The target is a manganese transport regulator from Chloroflexota.

Target sequence: MSFMNMVDKDKLSRATEDYLKSIYELERENSPVSTNALALKMGFAPSSITGMLKKISTNSPTLINYEARKGVVLTNVGQKVALEIIRHHRLIELYLTKALGYSSDKVHEEADRLEHVISEEFEDKIALILGDPKIDPHGEPIPSKDDTIIDKDQ

Starting binder sequence: SLTIEQNIELFPLMYNMVLEALVDLINDPEASEEDIIDDIRSMIRSVKKFKKRIKKLKKEEEEEQ

All structures and binding outcomes here were predicted by a model, and none was measured in an experiment.

## Step 1: L2I

Swapping the binder's L2 for isoleucine lowered computed binding. The leucine, in a loop before the first helix, had rested against target A99 and I129. The variant could not be placed reliably on the target, so its contacts offered no explanation. L2 was retained.

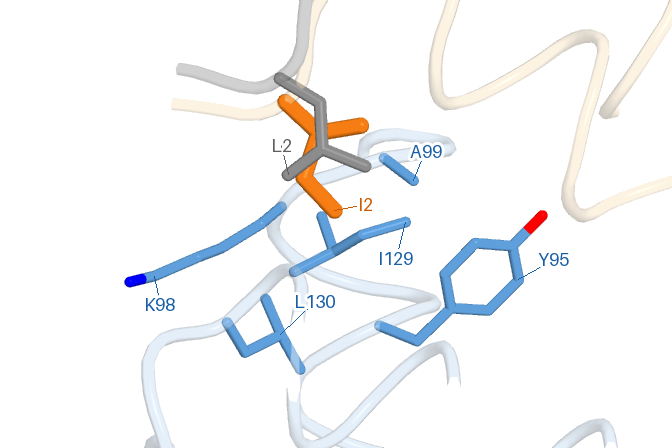
L2I near target A99 and I129, with the old side chain in gray, the new one in orange and target residues in blue. Throughout, dashed lines are the polar contacts of just the one model drawn; the text counts only contacts that most of the models share.

## Step 2: E9D

E9D, in the binder's first helix, was expected to reduce affinity. E9 had lain against target K125 and formed a salt bridge with it, whereas D9 made no consistent contact. Aspartate carries the same charge on a chain one carbon shorter, which probably left the lysine out of reach. Binder L10 picked up target I126, but binder F11 lost target L100. The swap was dropped.

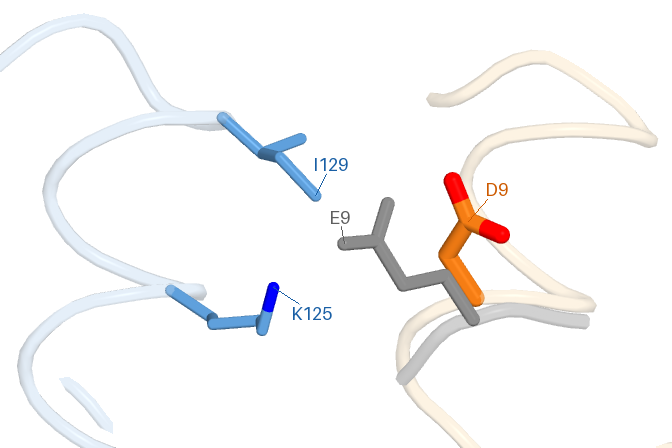
E9D with target K125 and I129.

## Step 3: K49Q

With K49Q, in the second helix, computed binding stayed about level. The lysine had touched target Y102, and the glutamine touched both Y102 and L100. A backbone hydrogen bond also appeared between binder S46 and target Y102. The added contacts brought no clear benefit, and the positive charge seemed dispensable in this setting. The parent sequence, the best design so far, kept K49.

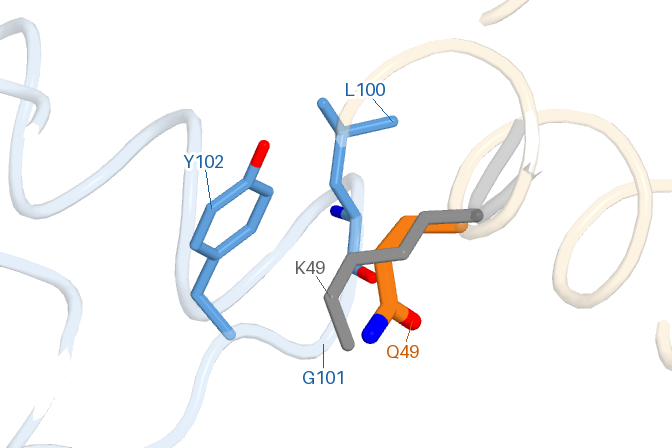
K49Q beside target L100, G101 and Y102.

## Step 4: E20W

Computed binding went down with E20W. The glutamate, in the first helix, had only grazed target V117. The tryptophan instead met F3, near the target's N-terminus and outside the main binding site. That contact may have been too peripheral to repay placing a large hydrophobic ring at the edge of the interface. E20 stayed.

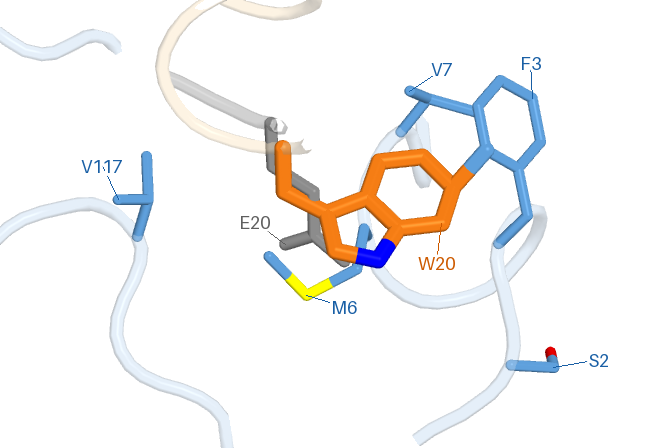
E20W with target F3 and V117.

## Step 5: R45Y

R45Y was expected to enhance affinity. In the second helix, R45 had formed a salt bridge with target E110 but had also sat close to the like charge of target R113. The tyrosine gave up both interactions and settled against target Y102 and K106. Binder K49 gained a hydrogen bond to the backbone of target G101, and binder L10 reached target I126.

A broad aromatic ring can lie against another ring and along a lysine's hydrocarbon stem. That fit, perhaps helped by relief of the repulsion, apparently outweighed the lost salt bridge. Y45 entered the parent sequence.

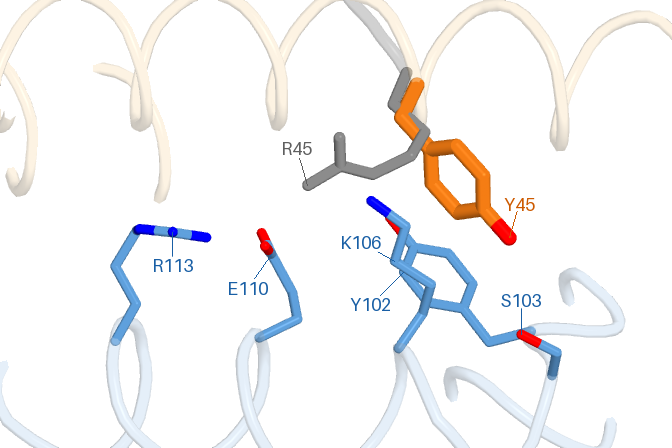
R45Y among target Y102, K106, E110 and R113.

## Step 6: K49F

The swap K49F brought computed binding down. Phenylalanine touched the same target residues as the lysine now did, L100, G101 and Y102, but its ring could not donate the hydrogen bond to the G101 backbone. Binder M14 and V18 also lost target L114, and binder D39 no longer lay against target R113. Since glutamine had been tolerated earlier, the position seemed to suit a flexible chain with a polar tip. K49 was kept.

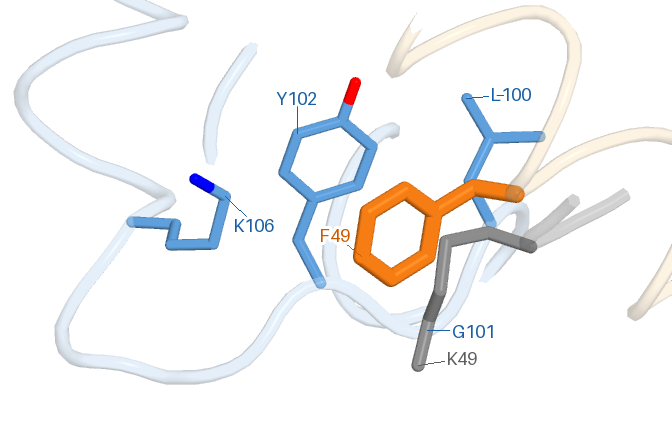
K49F beside target L100, G101 and Y102.

## Step 7: Y45H

Computed binding fell sharply with Y45H. Histidine kept the tyrosine's contact with target Y102 but not the one with K106. Further along, binder V18 lost target L114, while binder D39 and S42 lost interactions with target R113. The smaller, more polar ring probably covered this surface poorly. Because histidine is also mostly uncharged, the result suggested that tyrosine contributed more than the removal of a positive charge. Y45 remained.

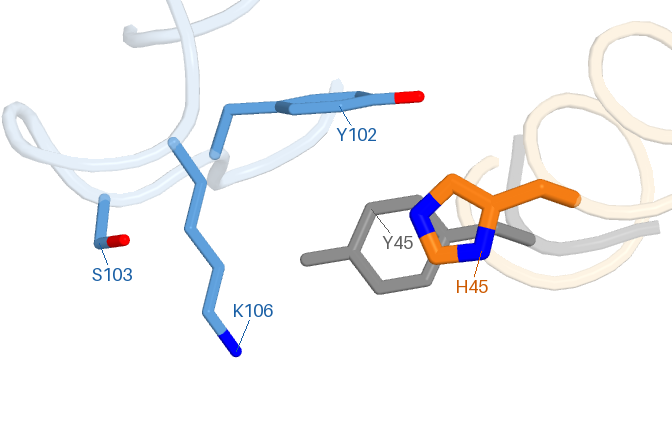
Y45H with target Y102, S103 and K106.

## Step 8: M14I

M14I was expected to reduce affinity greatly. From the first helix, the methionine had reached a hydrophobic patch formed by target Y95, L114 and F122. No dependable binding geometry emerged for the variant, so any explanation was tentative. Isoleucine is shorter and branches next to the backbone, and it may have been unable to extend into the patch. The swap was discarded.

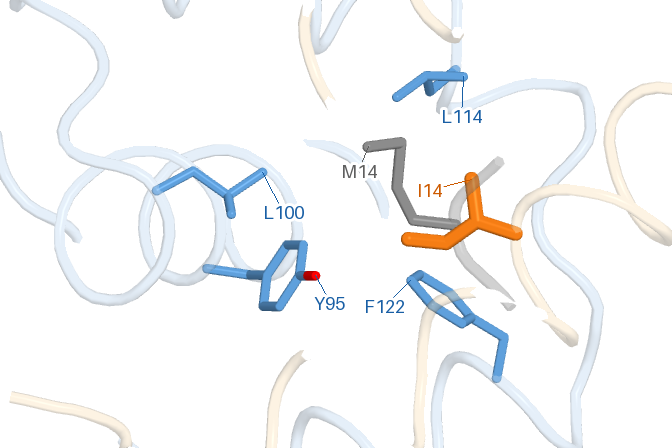
M14I facing target Y95, L100, L114 and F122.

## Step 9: L10F

Replacing L10 with phenylalanine decreased computed binding. This first-helix leucine had nestled among target Y95, F122, K125, I126 and I129. Phenylalanine kept these neighbors except F122, while binder L2 lost target I129 and binder S42 lost its hydrogen bond to target R113. The larger, rigid ring likely fitted less well in a space that leucine already filled. The parent sequence was unchanged.

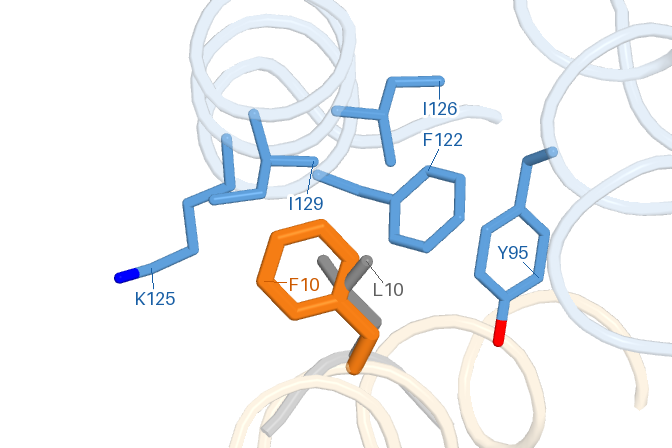
L10F among target Y95, F122, K125, I126 and I129.

## Step 10: D39W

Computed binding went up with D39W. The aspartate, in the second helix, had touched target R113 and formed a salt bridge with it. Tryptophan stayed against R113 and extended to target L114 and V117. Its indole can lie along an arginine while covering nonpolar neighbors, which plausibly offered more than the ion pair had. The gain came even though binder M14 and V18 lost target L114 and the hydrogen bond from binder S42 to target R113 disappeared. W39 was carried forward.

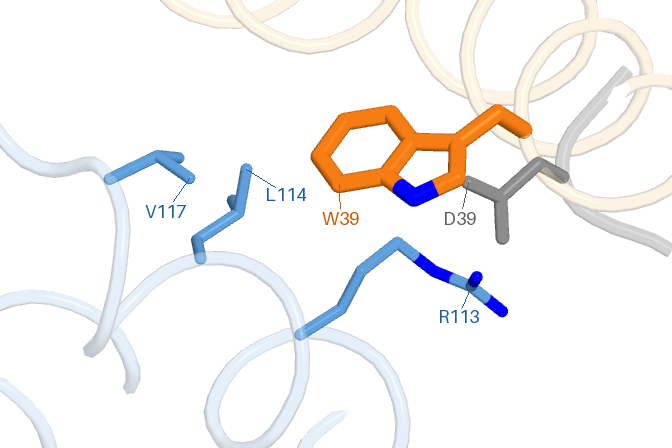
D39W with target R113, L114 and V117.

## Step 11: N7S

N7S produced a large drop in computed binding. The asparagine, in the first helix, had only brushed target A99 and L100, and serine made no lasting contact. Binder R53 shifted its hydrogen bond from the backbone of target A99 to that of K98. These small changes did not explain so large a loss. N7 was retained.

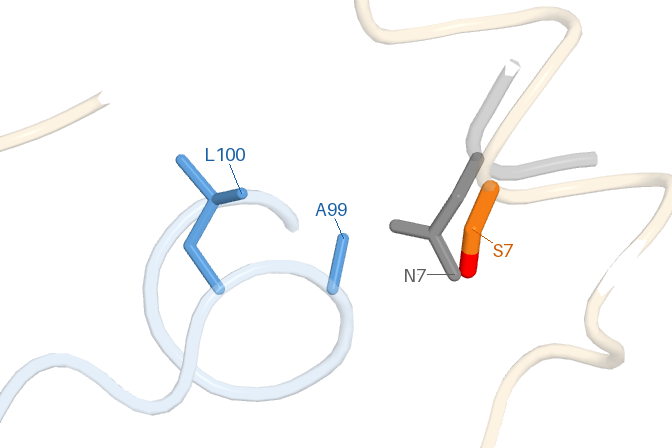
N7S near target A99 and L100.

## Step 12: M14Y

An increase in affinity was predicted for M14Y. In the current parent sequence, methionine had touched target Y95, L100 and F122. Tyrosine kept Y95 and F122, left L100, and reached L96 and L114. Binder V18 regained target L114, and binder E20 and W39 picked up target V117 and E110, respectively, although binder A21 and S42 each gave up contact.

Read alongside M14I, this suggested that the patch rewarded reach and shape, with hydrophobicity alone being insufficient. Y14 joined the parent sequence.

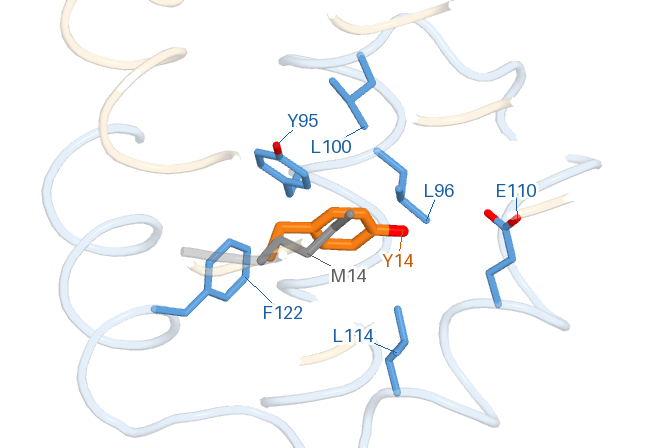
M14Y facing target Y95, L96, L100, L114 and F122.

## Step 13: Q6E

Q6E left computed binding essentially unchanged. Glutamine and glutamate, which are nearly the same shape, both leaned on target I129 from the start of the first helix. The new charge found no salt-bridge partner on the target and appeared to matter little. Q6 stayed.

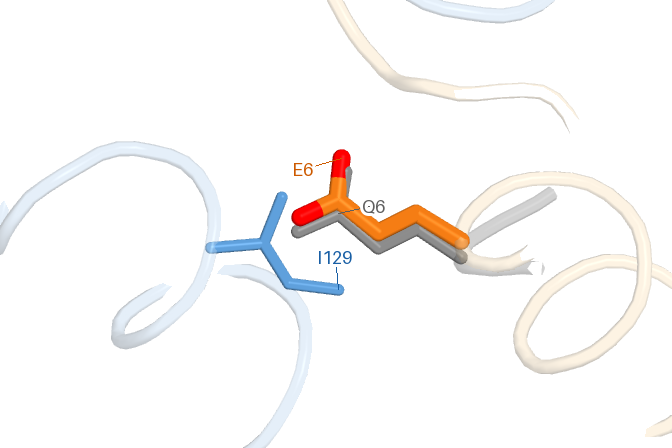
Q6E beside target I129.

## Step 14: A21L

With A21L, the expected affinity declined. The alanine, in the first helix, had been in only marginal contact with target R113 and L114. Leucine reached target V117, but binder E20 lost that same residue and binder W39 lost target E110. The added bulk may have crowded its neighbors, so the parent sequence kept A21.

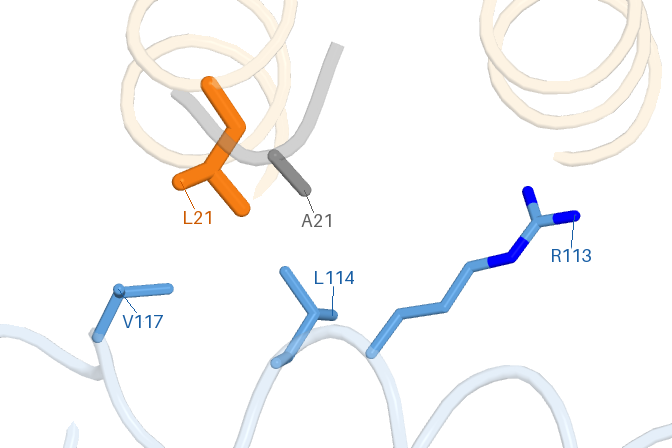
A21L with target R113, L114 and V117.

## Step 15: K49F

K49F, now made alongside W39 and Y14, again lowered computed binding. The ring preserved the contacts with target L100, G101 and Y102 but forfeited the hydrogen bond to the G101 backbone. This time the distant losses were between binder E20 and target V117, and between binder W39 and target E110. The missing hydrogen bond was common to both attempts, which made it a likely cause. K49 remained.

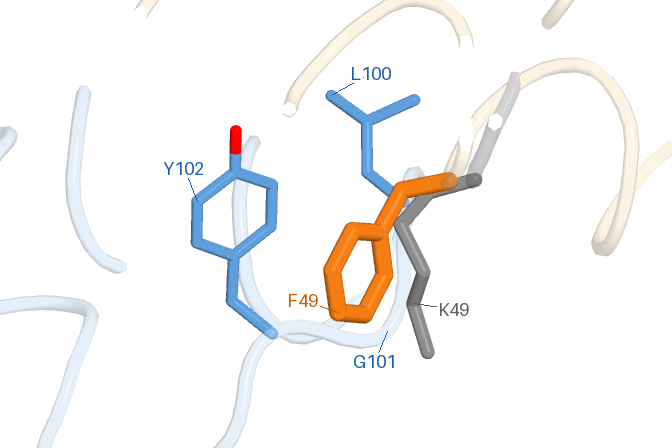
K49F with target L100, G101 and Y102.

## Step 16: Q6D

Computed binding held roughly steady with Q6D. Aspartate, though shorter and charged, touched target I129 just as glutamine had. Together with Q6E, this implied that the position was tolerant of different polar side chains. The swap was not adopted.

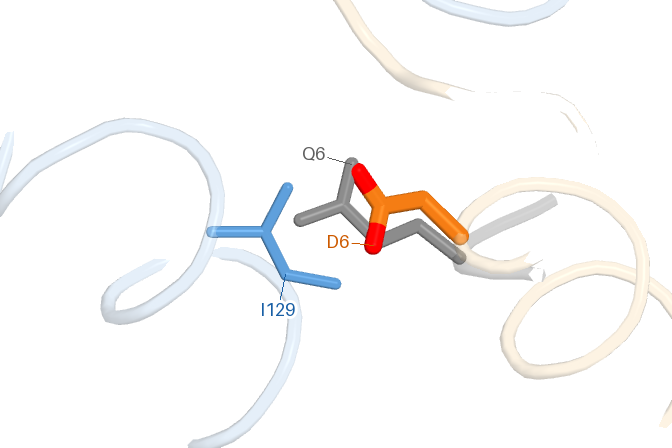
Q6D beside target I129.

## The final design

The best design combined R45Y, D39W and M14Y. Its computed binding was far above that of the starting binder, and its interface was modelled with confidence.

Final binder sequence: SLTIEQNIELFPLYYNMVLEALVDLINDPEASEEDIIDWIRSMIYSVKKFKKRIKKLKKEEEEEQ

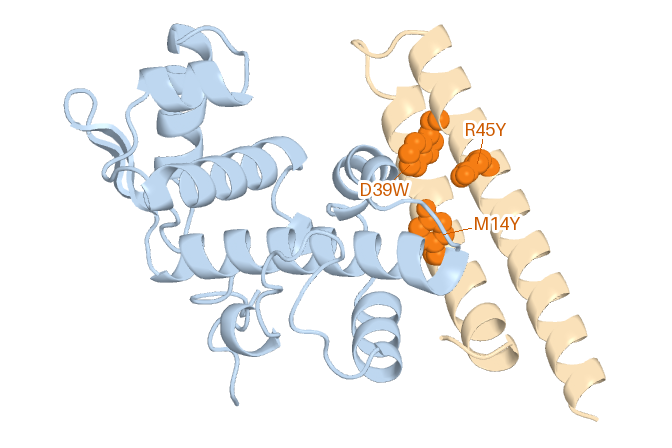
The final complex, with the target in pale blue, the binder in pale orange and the side chains that differ from the start as orange spheres.

## What the predictions favored

On the binder's first helix, the predictions favored a hydrophobic face built around L10, Y14 and M17, all touching target F122. Position 10 did better with leucine than with phenylalanine, and position 14 did best with a long aromatic side chain reaching target Y95, L96 and L114. At the margin, position 9 called for glutamate's length to pair with target K125.

On the second helix, large aromatic residues were preferred to the original salt bridges: tryptophan at 39 against target E110, R113 and L114, and tyrosine at 45 against target Y102 and K106. Position 49 suited a flexible polar chain able to donate a hydrogen bond to the target's G101 backbone.

The predictions argued against isoleucine at binder positions 2 and 14, shorter side chains at 7 and 9, histidine at 45, phenylalanine at 49, and added bulk at 20 or 21. Aromatic rings raised computed binding only at selected positions, apparently where they covered target surface within the main site without sacrificing a backbone hydrogen bond or an already snug fit.